The target is the ribonuclease VapC from Acidimicrobiia: MIVDASVGVEIVRKTPLGQRAIQLLDDDLHAPDIFLAEVFHVLKRMTVLKQITSRDAKISAALVGQMPLTFLTVSNYQSQLWDEATKVSSYDAHYVVLAKSLGQPIITLDEKLMRRKDLGVEFVVVR

The starting binder is a nanobody of 113 residues: QVQLQESGGGLVQAGGSLRLSCAASGNNSRLVIMGWYRQAPGKEREFVAAINFLSETDYADSVKGRFTISRDNAKNTVYLQMNSLKPEDTAVYYCASSKPDYWGQGTQVTVSS

Folding the sequences together gives this model.
Amino acid sequence: MIVDASVGVEIVRKTPLGQRAIQLLDDDLHAPDIFLAEVFHVLKRMTVLKQITSRDAKISAALVGQMPLTFLTVSNYQSQLWDEATKVSSYDAHYVVLAKSLGQPIITLDEKLMRRKDLGVEFVVVR
Amino acid sequence: QVQLQESGGGLVQAGGSLRLSCAASGNNSRLVIMGWYRQAPGKEREFVAAINFLSETDYADSVKGRFTISRDNAKNTVYLQMNSLKPEDTAVYYCASSKPDYWGQGTQVTVSS
């Protein structure tokens, strides 16, 4: 299962959505290398907006290391990355390429991405 | 595939304690959720306790306050500390994951009056 950064954030923040997401995970979890940068970007932005404290952000950031993820580079998929980036954001293209390469679904909270039935990727919905 | 191996079962008098262990091994043995189930003779298998990789726990009402689940992520091992044991706790205890469903072979716990 490919874990999107939106799900990663909820998991490490221990929100009710994060708890529901954990119940949906399988035991073969993957993410592209950009996952860490995306999660940290969201946590930093939430701190700047005073939605969480710096202390809470530090705790959540440390919990990313506890996630049973295998990180995979997509650097060898440059052509496929560009093709997907014409359809979705360049960030989302990393997840789509990885999902296609492994034949695995993406778990995400991004409603815009989940509605894309044209990508040839299965989604696990957290609701 | 992942293999789950239970240990620590045995015979104990009522009011006593036991500590069960479950070691996960094999390819991708870092499991999201690990737990314990038990089956007494002639009964259906029932949930006992579960713990996720963030150490968040869940317990059956019948064991809450007496049993404690914990995990060591570095060792891929889950523990069940069973205190204040009752004859009703007599069962085969199975270690399990939630998805895909991996099960241990079980360990017998017998609590005598």
């Amino acid at each position: 299962m490919i874990v999107d950064a939106s799900v990663g954030v909820e998991i490490v923040r221990k929100t009710p959505l994060g708890q529901r997401a954990i119940q949906l995970l399988d035991d073969d979890l993957h993410a592209p290398d950009i996952f860490l940068a995306e999660v940290f970007h969201v946590l930093k932005r939430m701190t700047v907006l005073k939605q969480i404290t710096s202390r809470d952000a530090k705790i959540s950031a440390a919990l990313v290391g506890q996630m049973p993820l295998t990180f995979l580079t997509v650097s060898n998929y440059q052509s496929q990355l560009w093709d997907e980036a014409t359809k979705v954001s360049s960030y989302d293209a990393h997840y789509v390429v990885l999902a296609k390469s492994l034949g695995q679904p993406i778990i995400t909270l991004d409603e815009k991405l989940m509605r894309r039935k044209d990508l040839g990727v299965e989604f696990v919905v957290v609701r | 595939q992942v293999q789950l191996q239970e240990s620590g079962g045995g015979l104990v008098q009522a009011g006593g304690s036991l500590r069960l262990s479950c070691a996960a091994s094999g390819n991708n043995s870092r499991l999201v959720i690990m737990g314990w189930y038990r089956q007494a003779p002639g009964k259906e298998r029932e949930f006992v306790a579960a713990i996720n990789f963030l150490s968040e726990t869940d317990y059956a009402d019948s064991v809450k306050g007496r049993f404690t689940i914990s995990r060591d992520n570095a060792k891929n091992t889950v523990y069940l500390q069973m205190n204040s044991l009752k004859p009703e706790d007599t069962a085969v205890y199975y270690c399990a994951s939630s998805k895909p469903d991996y099960w241990g072979q079980g360990t017998q716990v017998t609590v005598s009056s």

The site combines hydrophobic target residues (I11, I22, L25, L63, M67, P68) with polar ones, including the basic K14 and an acidic loop around D27. The nanobody meets it mainly through two of its binding loops, CDR1 and CDR2. Numbering runs sequentially along each chain and follows no antibody scheme. All structures here, and all verdicts on whether a swap helps or hurts binding, are computed rather than measured.

Problem 1: Do L54H and E56I leave the nanobody's predicted affinity intact?

Solution: No, predicted affinity drops sharply. In CDR2, L54 rests against the target's I11, K14 and L63, while E56 only brushes its K14, Q19 and I22. The swaps make one position more polar and the other hydrophobic. The variant has no reliable placement on the target, so its contacts cannot explain the loss, and the starting design stays.

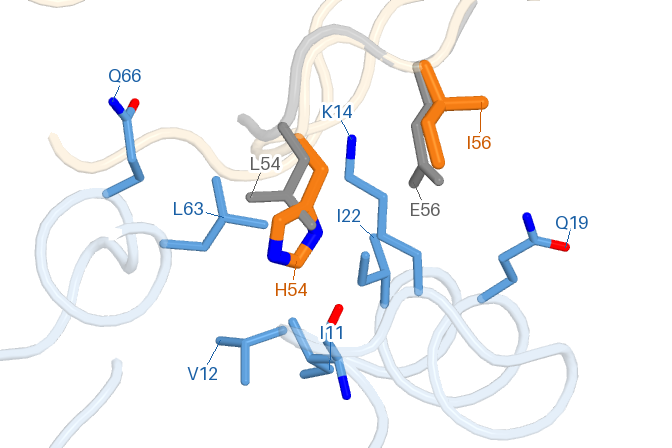
L54H and E56I overlaid on the earlier pose near target I11, K14 and L63, with old side chains gray, new ones orange and target residues blue. Here and below, any dashes link polar atoms that lie close in one sampled model; only those that persist from model to model count as bonds in the text.

Problem 2: Do N28S, N52Y and K99L favour binding or disfavour it?

Solution: They strongly disfavour it in the model. The binder's N28 hydrogen-bonds to the backbone of target D27, its N52 lies against target I22, and its K99 is peripheral. Serine may be too short for that bond, or tyrosine too large beside I22, but no dependable structure emerges to tell us.

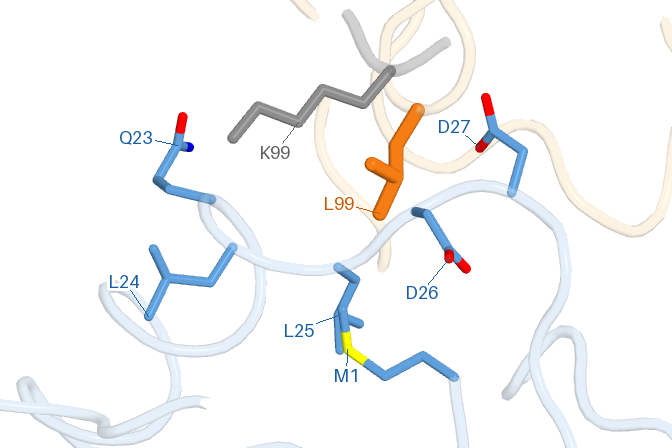
K99L overlaid on the earlier pose, beside target residues Q23 to D27.

Problem 3: Is it true, as a colleague might suppose, that the N28D, F53W, E56D variant is predicted to bind more poorly than the best design so far?

Solution: Yes, the prediction is much poorer, with no convincing bound arrangement. The binder's F53 nestles among the target's I11, I22, Q66, M67 and P68, where tryptophan may not fit. N28D also puts a negative charge near target D27, a possible repulsion, while E56D shortens a side chain at the rim.

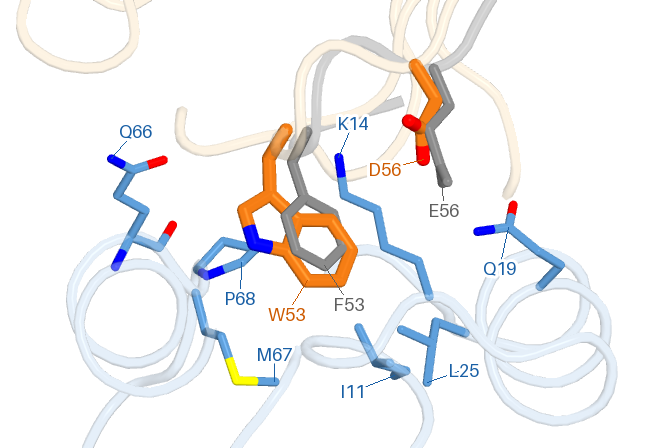
F53W and E56D with target I11, K14, Q66, M67 and P68.

Problem 4: Are F53L, L54M and S97D predicted to strengthen or weaken binding?

Solution: They are predicted to weaken it greatly. The binder's F53 and L54 together cover the hydrophobic surface around target I11. Leucine and methionine keep the greasy character but change the shape, and S97D adds an acid near target D27. Either effect could be why the variant finds no clear position.

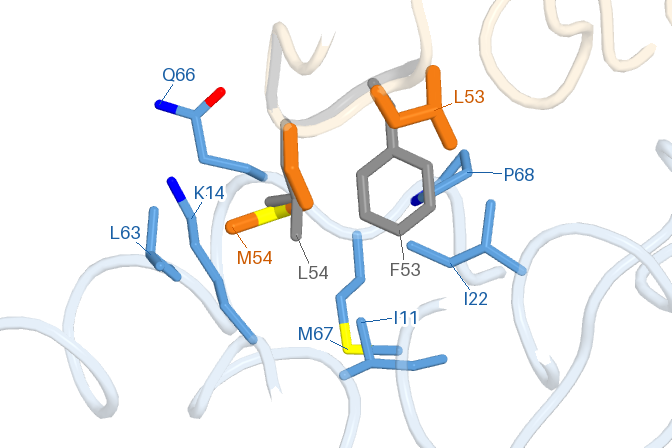
F53L and L54M overlaid on the earlier pose, with target I11, I22, L63 and M67.

Problem 5: How would you characterise the binding outcome of V32Q with L54G?

Solution: Predicted binding is severely impaired, and the placement is uncertain. In CDR1, V32 leans on target L25 while its backbone hydrogen-bonds to target D27. Glutamine is longer and polar, plausibly a poor partner for leucine, and glycine at binder position 54 removes the side chain that meets target I11, K14 and L63.

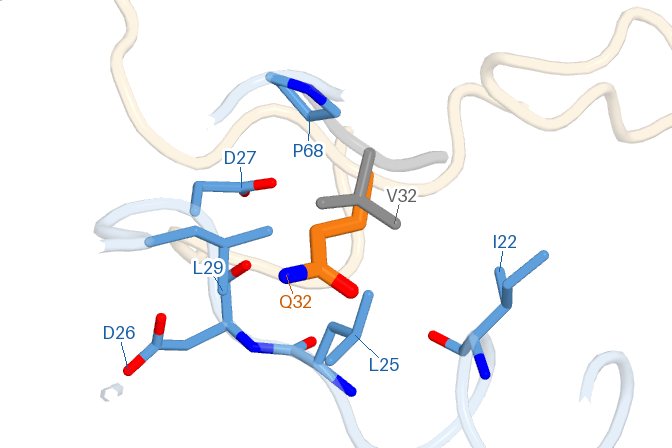
V32Q overlaid on the earlier pose, near target L25, D27 and L29.

Problem 6: Does predicted affinity survive N52W and L54N?

Solution: No, the computed affinity falls steeply. Tryptophan adds bulk where the binder's N52 already touches target I22, and L54N offers a polar amide to the target's hydrophobic I11 and L63. Both are plausible mismatches, though there is no trustworthy complex to inspect.

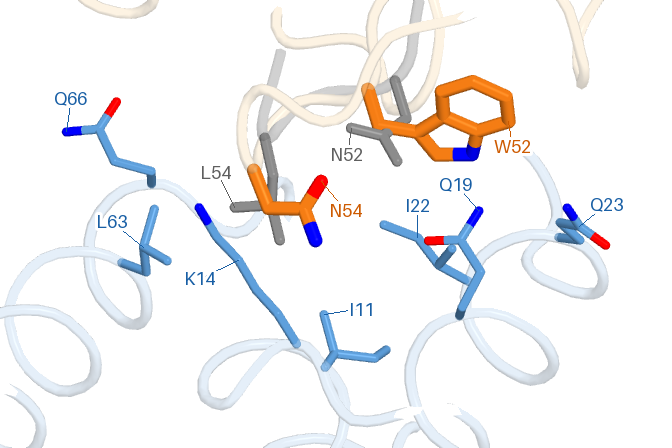
L54N and N52W with target I11, Q19, I22 and L63.

Problem 7: Is binding favoured or disfavoured by E56I and T57A?

Solution: It is favoured, according to the prediction. The binder's E56 only skims the target, whereas I56 settles against target K14, presumably using the hydrocarbon part of the lysine. Binder position 57 makes no lasting contact as threonine or alanine, but it could influence the loop, so the credit belongs to the pair. Both swaps are carried forward.

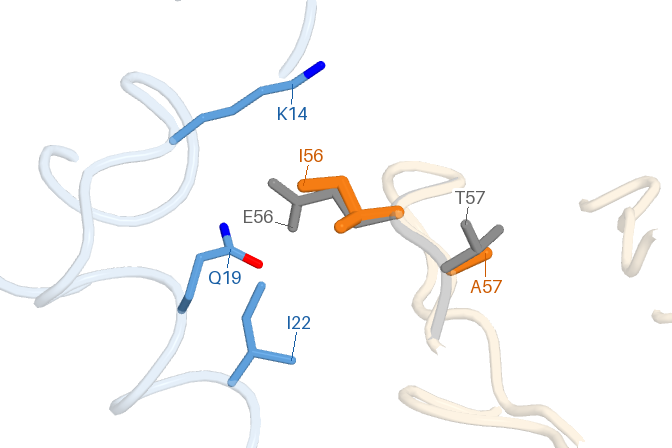
E56I and T57A with target K14, Q19 and I22.

Problem 8: A colleague expects that adding L54H, D58N and P100G gives poorer binding than the best design so far. Does the model agree?

Solution: No, it predicts stronger binding, and all three swaps are kept. Like leucine, the binder's H54 touches target I11 and L63, but it trades target K14 for V12 and hydrogen-bonds to the backbone of L63, which a leucine side chain cannot do. Next door, the binder's F53 gains target L25 and loses Q66. P100G gives up a contact with target D27, and binder position 58 has no steady contact either way.

Notice that this design contains L54H and E56I, the pair that fares so badly in step 1. The only differences are T57A, D58N and P100G, so context seems to matter in a way the contacts do not explain.

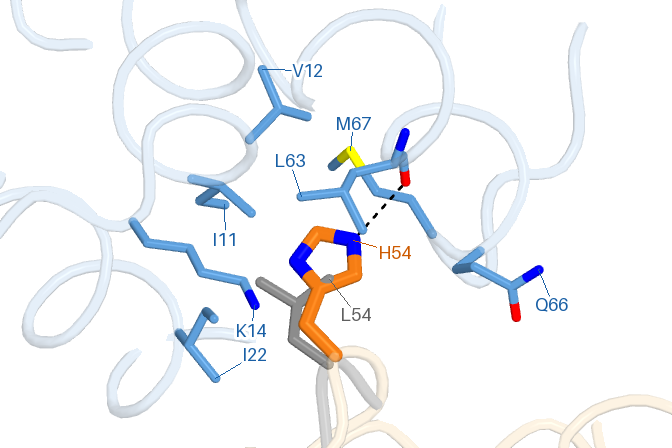
L54H with target I11, V12, K14 and L63.

Problem 9: Should we expect H54L and I56E to strengthen or weaken binding?

Solution: They are predicted to weaken it, so the binder keeps H54 and I56. Restoring leucine recovers target K14 but loses target V12 and the hydrogen bond to L63. The binder's F53 trades target L25 back for Q66, and its N52 loses a hydrogen bond to target Q19. The restored E56 still lies against target K14, which points to position 54 as the likelier cause, although this step does not isolate it.

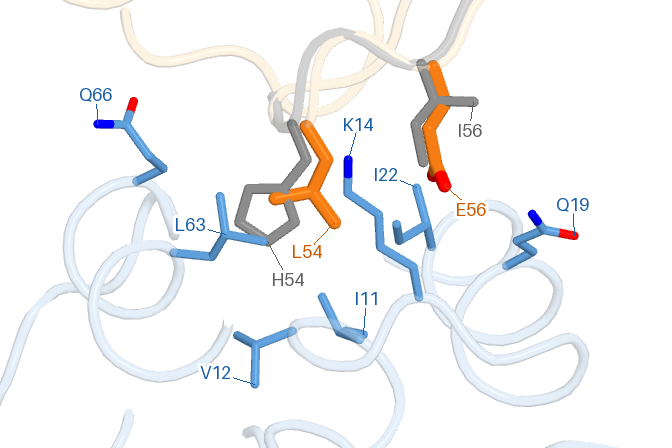
H54L and I56E with target I11, V12, K14 and L63.

Problem 10: What is the binding outcome of L31W and V32S?

Solution: Modelled binding is badly impaired, leaving no credible docked position. The binder's L31 rests on target D27, and its V32 now touches both L25 and L29 of the target. Serine would offer those leucines little hydrophobic surface, while tryptophan may crowd the acidic loop.

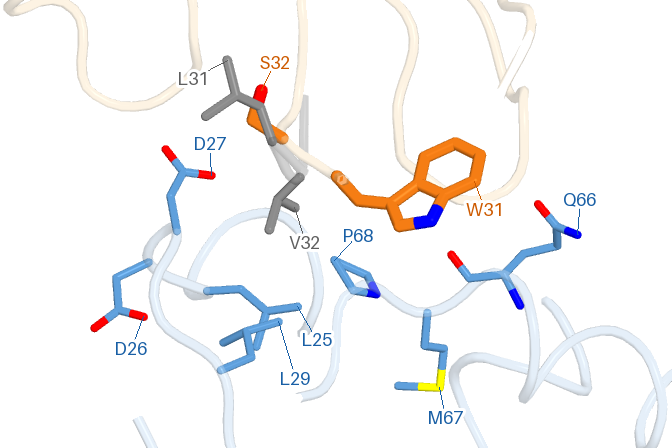
V32S and L31W overlaid on the earlier pose, with target L25, D27 and L29.

Problem 11: Do K99L and Y102K leave predicted affinity intact?

Solution: No, predicted affinity drops a long way. Both positions are in CDR3, where K99 grazes the target from Q23 to D26 and Y102 grazes target D27. Such light contacts do not explain so large a loss, and the variant cannot be placed reliably. An effect on the loop's own shape is one possibility.

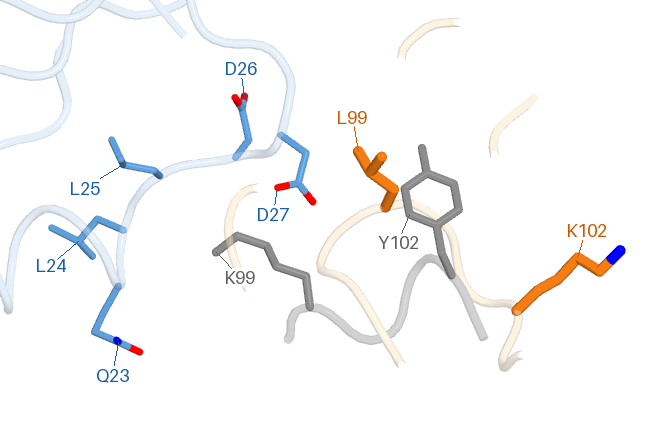
K99L and Y102K overlaid on the earlier pose, beside target Q23 to D27.

Problem 12: Do V32T, F53L and I56W work for binding or against it?

Solution: They work heavily against it in the prediction, which yields no settled complex. Threonine resembles valine in shape but brings a hydroxyl toward target L25 and L29. F53L removes the ring that spans the target's I11, I22, L25, M67 and P68, and I56W adds bulk by target K14. Any of these could contribute.

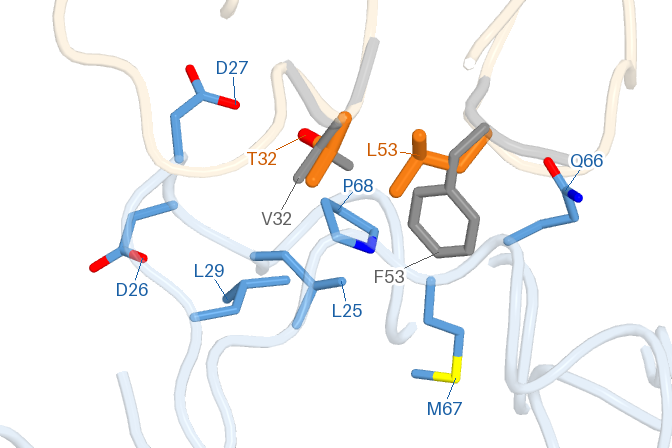
V32T and F53L overlaid on the earlier pose, with target L25, L29, M67 and P68.

Problem 13: Would you agree with a colleague who expects I33W, F53M and S97G to give poorer binding than the best design so far?

Solution: Yes, computed binding is far poorer, and the binding geometry is unresolved. The binder's I33 and F53 both touch target I22, so enlarging one while making the other flexible may spoil their shared fit. Its S97 hardly reaches target D27, though glycine there could loosen CDR3.

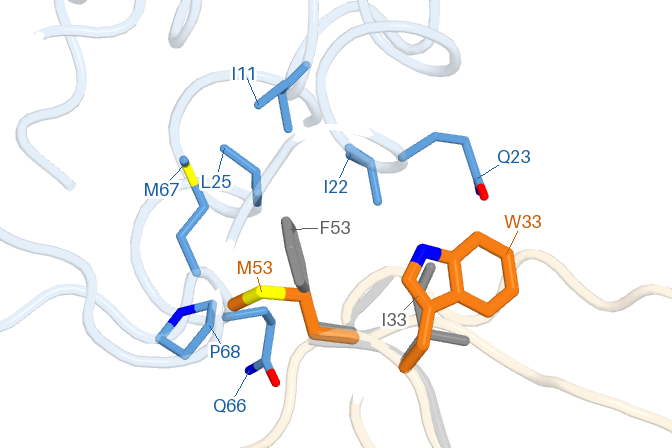
F53M and I33W overlaid on the earlier pose, with target I11, I22, L25 and M67.

Problem 14: Is the R30A, V32I, I56V variant predicted to bind more strongly or more weakly?

Solution: It is predicted to bind much more weakly, without a reliable fit. The binder's R30 lies against target P68 and hydrogen-bonds to the backbone of target L69, and alanine has none of arginine's reach. The other swaps add a carbon near target L25 and remove one near target K14. They look mild, but cannot be cleared of blame.

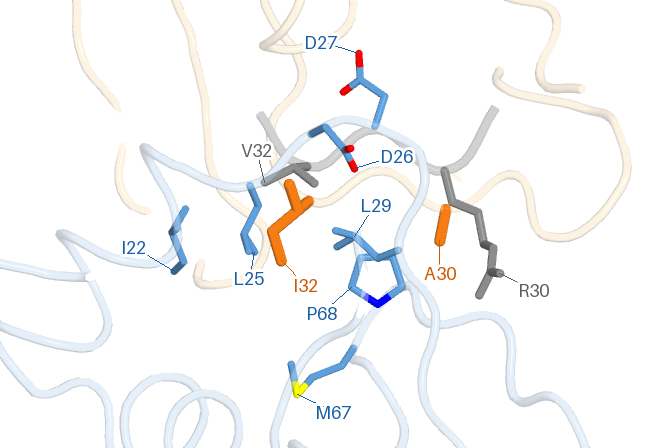
V32I and R30A with target L25, D27, L29 and P68.

Problem 15: How does binding fare with R30Y, F53W and S97T?

Solution: It is greatly impaired in the model, and no clear complex forms. Tyrosine may be unable to reproduce arginine's contacts with target P68 and L69, while S97T alters a marginal position. As in step 3, tryptophan may overfill the space the binder's F53 occupies, but again it arrives with other swaps.

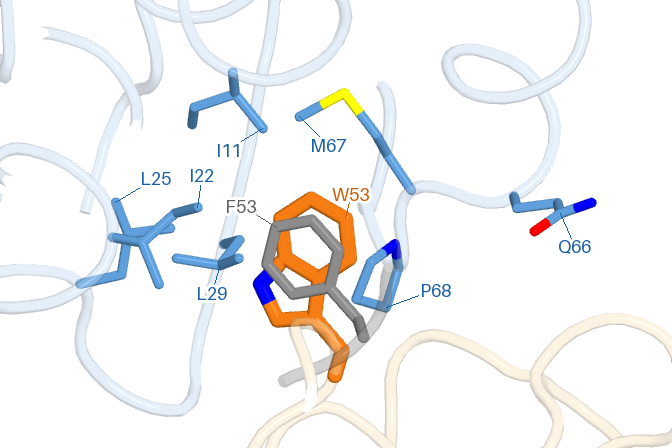
F53W with target I11, I22, L25, M67 and P68.

Problem 16: Is predicted affinity preserved after R30Q, I33L and H54F?

Solution: No, it is predicted to fall substantially. Phenylalanine keeps a ring at binder position 54, but that ring cannot hydrogen-bond to the backbone of target L63. R30Q shortens and neutralises the side chain by target P68, and I33L moves a branch point beside target I22. With no dependable structure, these remain candidate explanations.

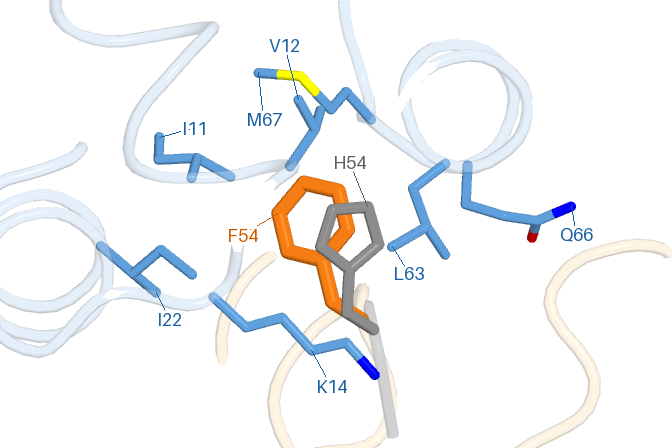
H54F overlaid on the earlier pose, with target I11, V12 and L63.

Problem 17: Do L31G and S97T favour binding or disfavour it?

Solution: They are predicted to disfavour it strongly, and the variant has no convincing placement. Glycine strips away the side chain resting on target D27 and may loosen CDR1 just where the backbone of the binder's V32 bonds to that same residue. S97T adds a methyl group nearby, with an effect we cannot separate.

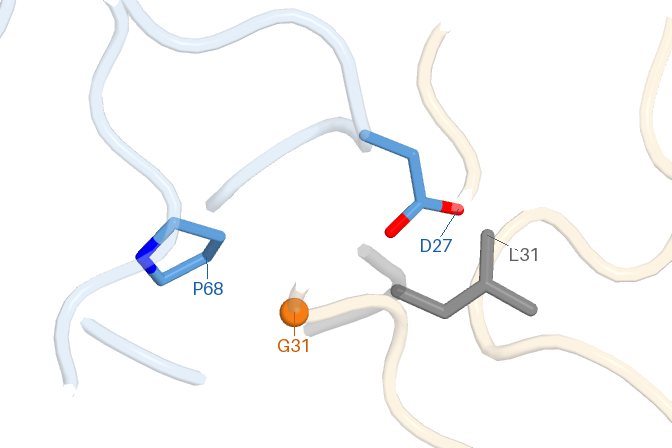
L31G overlaid on the earlier pose, with target D27 and P68.

The best design overall comes from step 8 and carries L54H, E56I, T57A, D58N and P100G: QVQLQESGGGLVQAGGSLRLSCAASGNNSRLVIMGWYRQAPGKEREFVAAINFHSIANYADSVKGRFTISRDNAKNTVYLQMNSLKPEDTAVYYCASSKGDYWGQGTQVTVSS

Its predicted binding is far better than that of the start, although the modelled interface is only moderately certain.

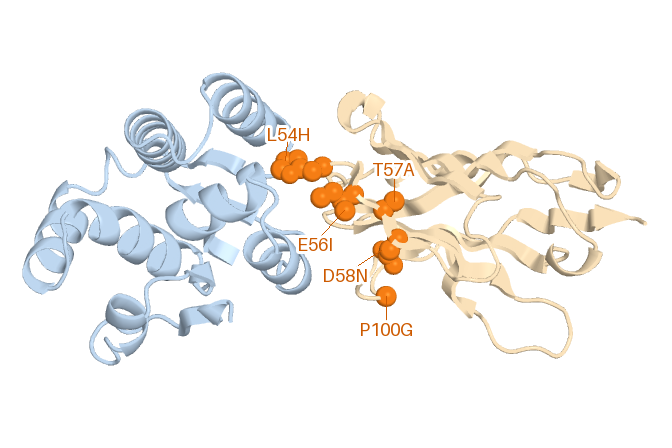
The final complex, with the target pale blue, the binder pale orange and side chains that differ from the start as orange spheres.

So what does this target want? In CDR2, the predictions favour phenylalanine at 53 across the target's I11, I22, L25, M67 and P68, and histidine at 54, which combines packing with a hydrogen bond to the backbone of target L63. Beside them, the binder's compact, polar N52 bonds to target Q19 and its hydrophobic I56 meets target K14. H54 and I56 are favoured in the company of A57, N58 and G100, so those five are best kept together.

In CDR1, the predictions favour keeping the long R30 against target P68 and L69, and aliphatic side chains at 31 to 33 against target D27, L25, L29 and I22. The framework's N73 adds a hydrogen bond to target Q66. The binder's D101 sits close to the like-charged target D27, a possible liability that no step tests.

The predictions argue against combinations that replace F53, disturb binder positions 30 to 33, put a large aromatic at 52, or change K99 along with Y102. Because every step changes several residues, these are cautions about combinations, and even a light or absent contact is no guarantee that a position is free to change.